Student: The target is a DUF86 domain-containing protein from Hyphomicrobiales: MTAMKARRVRDYIEHIVAAIGRIESYVEGIDRAAFIKSSLVQDAVIRNFEIIGEAANKIRTVAPEFAQQQAHLRLELAYAMRNALTHGYDSVNLLTVWNTIHNDLPTMKQQMAEILRALKYDE

The starting minibinder is: MTKAERVKAIGQVADAKSVKDVIKILRKYPDDKNMRELVKLAENYKDGPQLPILIFLVVKILYDLLQ

Backbone model:
């Protein structure tokens, strides 16, 4: 992967990590029932899922060989979530969003952080 | 179904443009029980706003089967 592509991938991964951090902040201290009742928190969370999914798809486009080698990052899943929220929002189950926040995002954040360290180390 | 086949199917489903295309991808692996079950799931969906929801569910299930 060229140095220019590596910088672009690194930037997109940083956007993903930051967006996950914002989601975590927005739901800190609230339970599922409060999340379901708060359209403001829902909208803020969904906006950040869109950021995550768009950045994930840009990685797939910019560096397809890197993306293929990093299947555990689940970039396609992040992109599919963004598309479901953007184009299928009326049918999206808020419980699915809540479960993704708590069951999937922490692992993705850890995996993305590991890749950032690896990319910075190679510089 | 191999890990490599599953990863390839994930990428194809993520970019699918219709329910028919999702089903076509899943039917490439007719001997896999999970793929047959996913075909049955997909048959309940229509193009339009349901398509991204189907794609998300299929991609998530295929990823869960990898790990």
């Amino acid at each position: 992967m060229t140095a220019m592509k590596a910088r672009r991938v690194r930037d997109y991964i940083e956007h993903i990590v930051a967006a996950i951090g914002r989601i975590e902040s927005y739901v800190e201290g609230i339970d599922r029932a409060a999340f379901i009742k708060s359209s403001l928190v829902q909208d803020a969370v969904i906006r950040n899922f869109e950021i995550i999914g768009e950045a994930a798809n840009k990685i797939r486009t910019v560096a397809p060989e890197f993306a293929q080698q990093q299947a555990h990052l689940r970039l396609e899943l992040a992109y599919a979530m963004r598309n479901a929220l953007t184009h299928g929002y009326d049918s999206v189950n808020l419980l699915t969003v809540w479960n993704t926040i708590h069951n999937d995002l922490p692992t993705m954040k850890q995996q993305m952080a590991e890749i950032l360290r690896a990319l910075k180390y190679d510089e | 179904m191999t890990k490599a086949e599953r990863v390839k199917a994930i990428g194809q489903v993520a970019d699918a443009k219709s329910v028919k295309d999702v089903i076509k991808i899943l039917r490439k692996y007719p001997d896999d029980k999970n793929m047959r079950e996913l075909v049955k799931l997909a048959e309940n969906y229509k193009d339009g706003p349901q398509l991204p929801i189907l794609i998300f569910l299929v991609v998530k299930i295929l990823y869960d089967l990898l790990q």

Tutor: Every structure and outcome here is a computational prediction, with no experimental confirmation.

Student: What would you expect if D15Q+K60E were applied to the binder?

Tutor: Expect much weaker binding, so the starting design stays. Binder D15, in helix 1, originally forms a salt bridge with target R60, while binder K60, in helix 4, rests against target L77. Glutamine cannot keep that charge pair, and glutamate brings a negative charge near a leucine. Either could hurt, but the variant has no reliable placement to inspect.

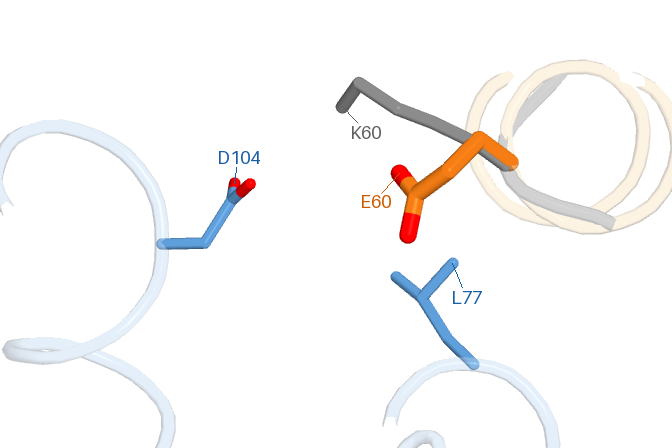
K60E is overlaid on the earlier pose near target L77 and D104, with the old side chain gray, the new one orange and target residues blue. In every panel, a dashed line is a polar contact in that particular model; the discussion ignores those that don't recur across predictions.

Student: Does the F56R+D64A variant retain less affinity than the best design so far?

Tutor: Yes, it is predicted to retain far less. Binder F56 lies across target L77, A80, M81 and T96, whereas binder D64 only grazes target R74. The new contacts are uncertain, but a charged arginine seems poorly suited to the largely nonpolar patch under that ring.

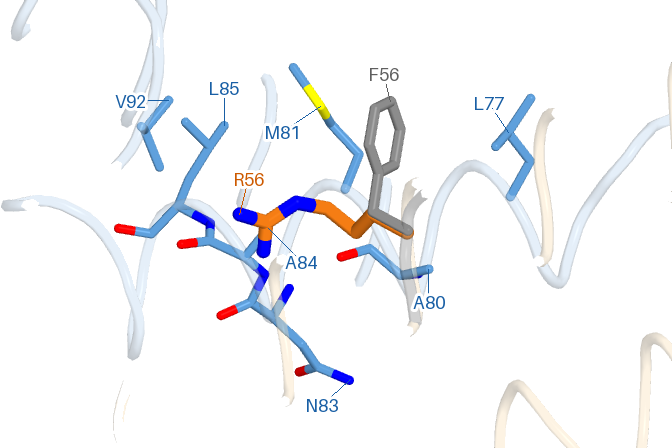
F56R is overlaid on the earlier pose among target L77, A80, M81 and A84.

Student: Estimate whether G11K+D15K+N34V improves, impairs or maintains binding.

Tutor: It likely impairs binding, by the prediction, and no dependable pose emerges. Beforehand, binder G11 skims target R60 and E76, and binder N34 has no consistent partner. D15K replaces the acid paired with target R60, so the lysines may repel that arginine.

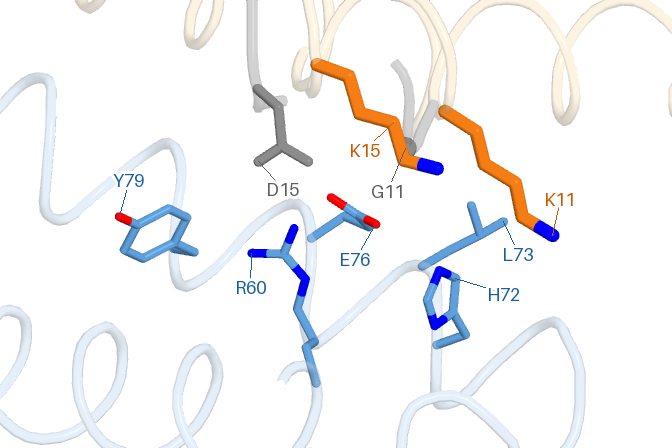
G11K and D15K are shown with target R60, E76 and Y79.

Student: What should I expect from I10F+Y63I?

Tutor: Expect a large loss of binding. Binder I10 sits against target E76, while binder Y63 lies along target R74 and L77 and hydrogen bonds to E76. Isoleucine lacks tyrosine's ring and hydroxyl, and phenylalanine may crowd position 10. Both explanations are inferences, since the variant cannot be placed with confidence.

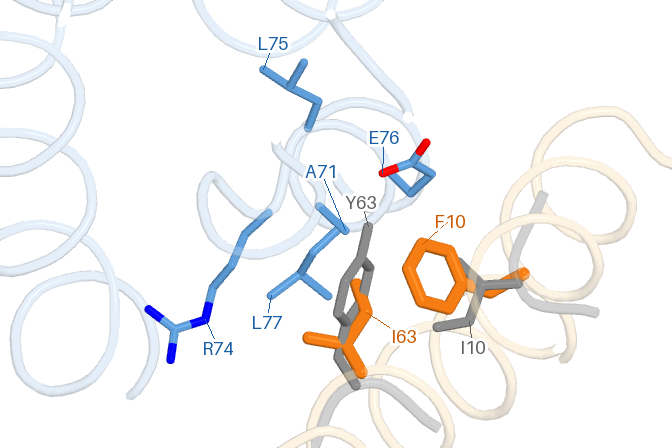
I10F and Y63I are shown with target R74, E76 and L77.

Student: Does A14S+K60R hold less affinity than the best design so far?

Tutor: Yes, its predicted affinity is lower. Binder S14 keeps alanine's contact with target E76, and the new arginine still meets target L77 while adding a salt bridge to target D104. Elsewhere, binder P52 loses its packing against target A84. That loss may outweigh the bridge, since exposed charge pairs often contribute little in water.

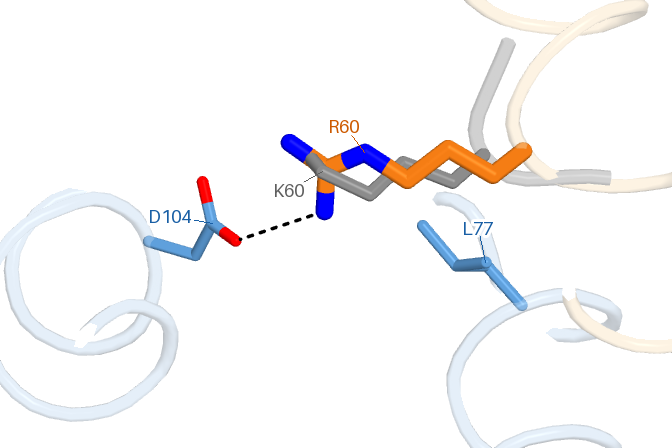
K60R is shown with target L77 and D104.

Student: Would V7L+G11N improve, impair or maintain binding?

Tutor: It is predicted to improve binding, and becomes the best design so far. Binder V7 hardly reaches target A71, but the longer leucine settles against it. Asparagine at binder position 11 hydrogen bonds to target R60, which glycine only brushes. Both mutations plausibly fill gaps along helix 1, though their contributions cannot be separated.

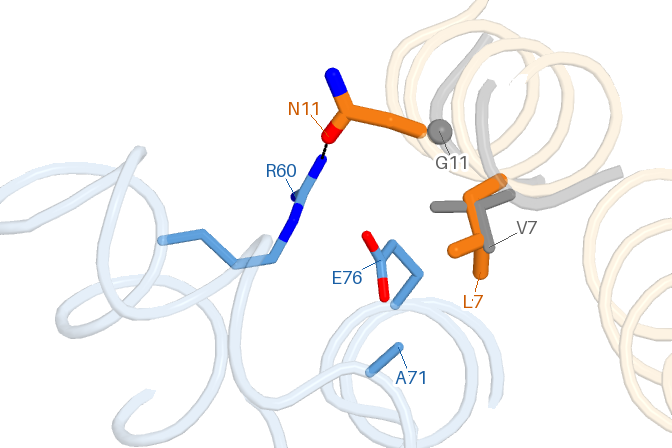
V7L and G11N are shown with target R60, A71 and E76.

Student: What would you expect from adding N11R+D15L to that design?

Tutor: Expect far weaker binding. The hydrogen bond from binder N11 and the salt bridge from binder D15, both to target R60, disappear. The new arginine only skims target Q68 and E76, and the leucine scarcely reaches target R60. Binder K60 gains contact with target L77, apparently too little to replace those polar partnerships.

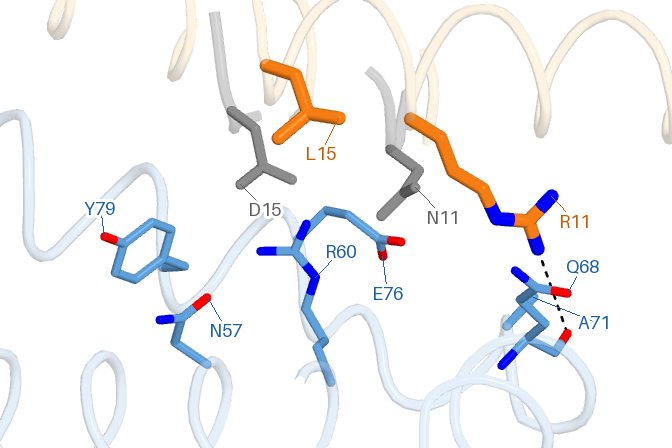
N11R and D15L are shown with target R60, Q68 and E76.

Student: Does N11Y+F56I retain less affinity than the best design so far?

Tutor: Yes, much less is predicted, with no trustworthy pose. Tyrosine replaces the binder amide that bonds to target R60. Isoleucine keeps position 56 hydrophobic, but its smaller, branched shape may not cover target L77, A80, M81 and T96 as a ring does. Either mutation could be responsible.

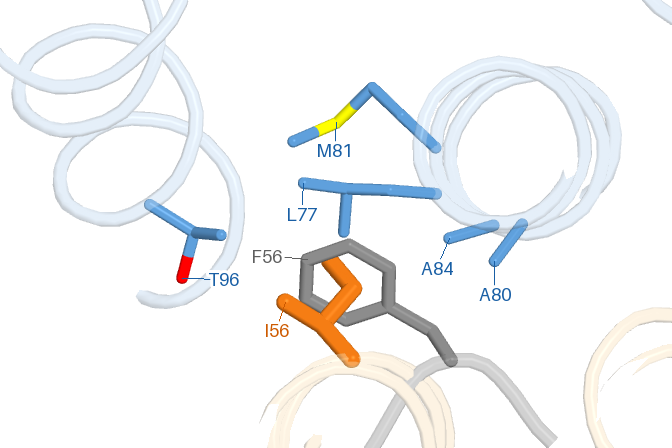
F56I is shown with target L77, A80, M81 and T96.

Student: Estimate how R6I+A14V+P49D affects binding.

Tutor: It likely improves modelled binding, and all three mutations carry forward. Binder V14 meets target E76 as alanine does, but offers more surface. In a binder loop, D49 hydrogen bonds to target H87, where proline only brushes H87 and G88. Binder position 6 has no lasting target contact either way. Fuller packing or the new bond may explain the gain, which comes despite losing a salt bridge between binder D64 and target R74.

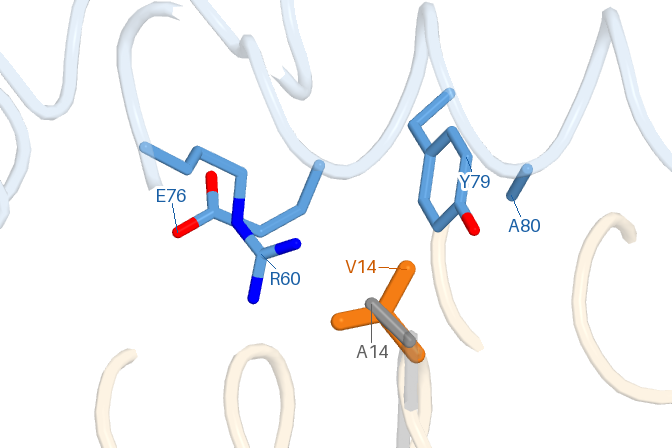
A14V is shown with target R60, E76, Y79 and A80.

Student: What would you expect if I53P+L57E were applied next?

Tutor: Expect stronger binding, making this the best design so far. Binder I53 rests on target Y89 by this stage, whereas proline only grazes target A84 and S91. Neither leucine nor glutamate at binder position 57 engages the target steadily. The contacts do not explain the gain.

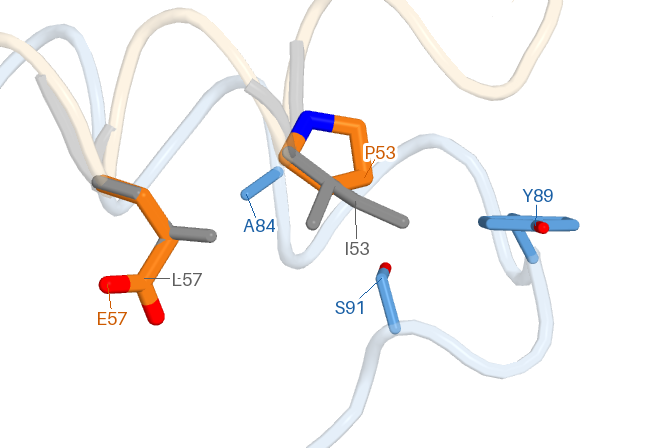
I53P and L57E are shown with target A84, Y89 and S91.

Student: Does V14K+K60M keep less affinity than that design?

Tutor: Yes, its computed affinity falls sharply. Binder V14 fits against target E76, and binder K60 now makes only glancing contact with target L77. A lysine near E76 might look attractive, but it could be too long for the space or be repelled by target R60. The variant's arrangement is too uncertain to tell, and methionine may contribute too.

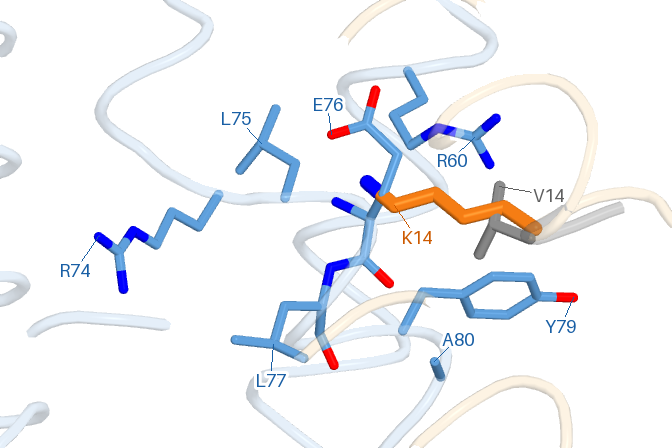
V14K is overlaid on the earlier pose near target R60, E76 and Y79.

Student: Does N11F+P53L+F56Y improve, impair or maintain binding?

Tutor: It is predicted to roughly maintain binding, so it is not adopted. Binder F11 trades the hydrogen bond to target R60 for packing against target Q68 and E76. Binder L53 meets target A84 and S91 more fully than proline, and binder Y56 covers the same patch as phenylalanine. This suggests that position 56 accepts another aromatic ring, although gains and losses could be cancelling.

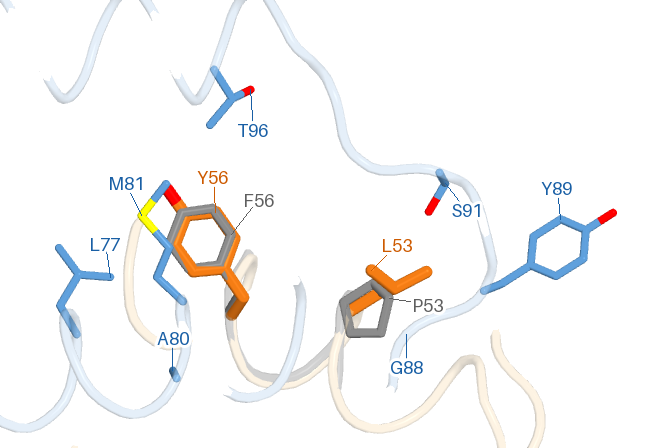
P53L and F56Y are shown with target L77, A80, M81, S91 and T96.

Student: What do you expect from N44K+P53Q+Y63R?

Tutor: Expect weaker binding. Binder R63 stays against target R74, forms a salt bridge with E76 and hydrogen bonds to the backbone of A71, but lacks tyrosine's packing against target L77. Binder Q53 only skims target A84 and N93, and binder position 44 remains unengaged. The new polar contacts may not repay the loss of a ring over L77, though Y63R is not isolated here.

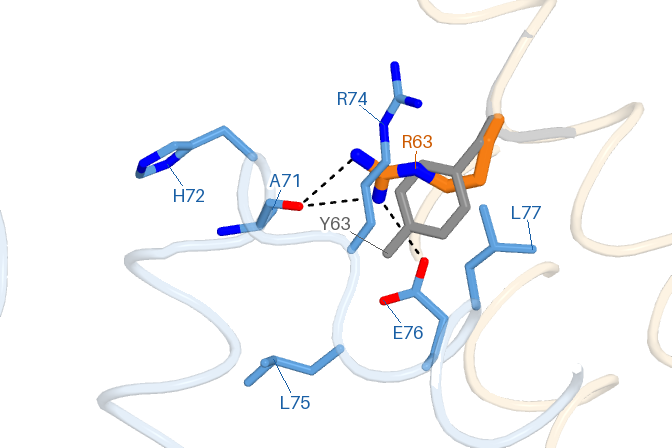
Y63R is shown with target A71, R74, E76 and L77.

Student: Does Q50S+P52L retain less affinity than the best design so far?

Tutor: Yes, far less is expected, and its position on the target is unresolved. Binder Q50 has no regular partner, but binder P52 nestles against target N83 and H87. Proline is compact and restricts the backbone near the start of helix 4, so leucine may disturb either the fit or the local shape.

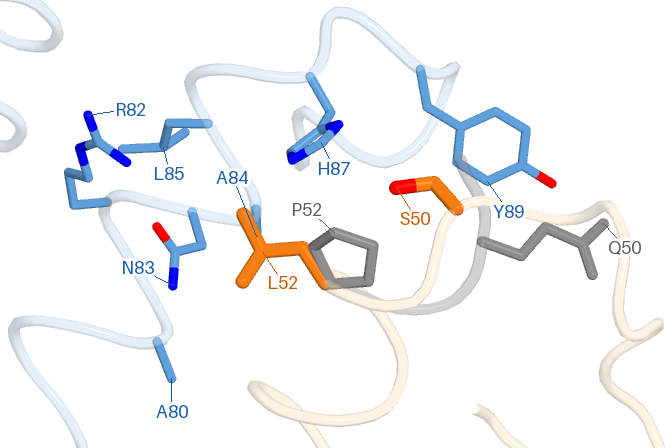
Q50S and P52L are overlaid on the earlier pose near target N83, A84 and H87.

Student: Estimate the effect of D49G+Q50G+P53Q on binding.

Tutor: It likely impairs computed binding. Binder D49, by now only lightly touching target H87, becomes a glycine that brushes target G88. Binder position 50 stays unengaged, and Q53 grazes target A84. Binder N11 and Y63 even gain contacts with target E76, so the contacts leave the loss unexplained. Adding glycines and removing proline may make this stretch too flexible.

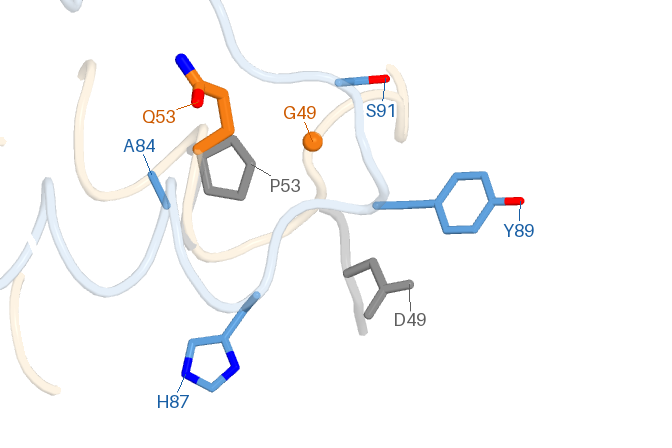
D49G and P53Q are shown with target A84, H87, Y89 and S91.

Student: What would you expect with F56N+Y63A?

Tutor: Expect much weaker binding. The binder gives up the ring covering target L77, A80, M81 and T96, along with the ring beside target R74 and L77 and its hydrogen bond to E76. No convincing pose remains. A small polar amide and a methyl group probably cannot replace that much packing surface.

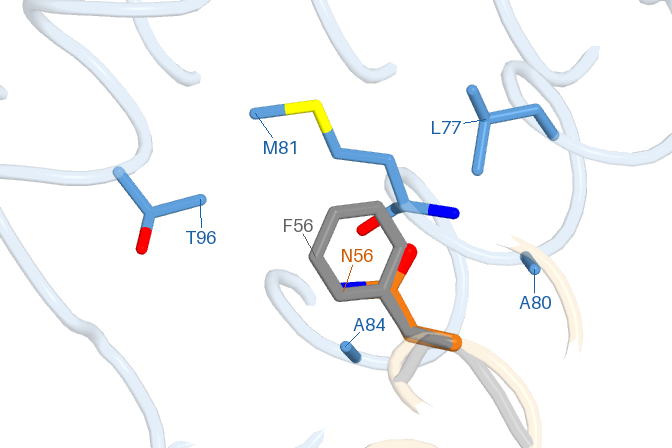
F56N is overlaid on the earlier pose among target L77, A80, M81 and T96.

Student: Does I10F+Y63E hold less affinity than the best design so far?

Tutor: Yes, it is predicted to hold much less. Binder F10 extends isoleucine's contact with target E76 to L73 and L77. Binder E63 loses tyrosine's hydrogen bond to target E76, but meets L73 and L77 and forms a salt bridge with R74. The whole binder shifts, however. Its N11, P53 and K60 gain contacts with target H72, A84 and D104 respectively, while its L7 leaves target A71 and its N11 and D15 release target R60. The new contacts seem a poor exchange for those anchors on helix 1.

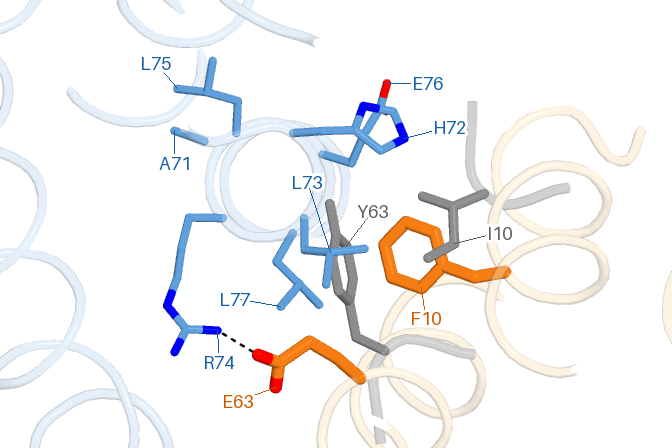
I10F and Y63E are shown with target L73, R74, E76 and L77.

Student: Which design is best overall?

Tutor: The one carrying R6I+V7L+G11N+A14V+P49D+I53P+L57E. It is predicted to bind far better than the start, with a confidently modelled interface. Its sequence is: MTKAEILKAINQVVDAKSVKDVIKILRKYPDDKNMRELVKLAENYKDGDQLPPLIFEVVKILYDLLQ

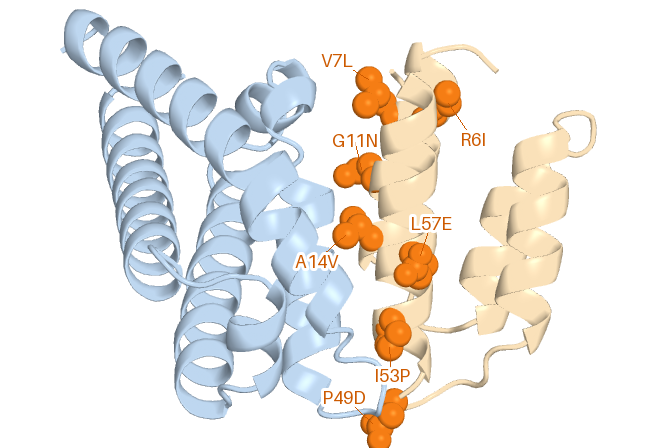
The final complex shows the target in pale blue and the binder in pale orange, with side chains that differ from the start as orange spheres.

Student: What does this target want from a binder?

Tutor: The predictions favor nonpolar packing from helix 4, supported by packing and polar contacts from helix 1. On binder helix 4, they favor an aromatic ring at 56 over target L77, A80, M81 and T96, either phenylalanine or possibly tyrosine. They also favor tyrosine at 63, which combines packing against target R74 and L77 with a hydrogen bond to E76, and proline at 52 against target N83 and H87. Binder V59 contacts target E76 and L77, but no variant probes it.

On binder helix 1, they favor aliphatic side chains: leucine at 7 against target A71, and isoleucine at 10 and valine at 14 against target E76. Target R60 is well served by aspartate at 15 and asparagine at 11, although phenylalanine at 11 is tolerated in one combination.

Because every variant combines mutations, these preferences remain inferences. The predictions argue against removing the rings at binder positions 56 and 63, giving up the acid at 15, or placing phenylalanine at 10, lysine at 14 or leucine at 52. They also discourage adding a salt bridge at the cost of existing packing or the hold on target R60.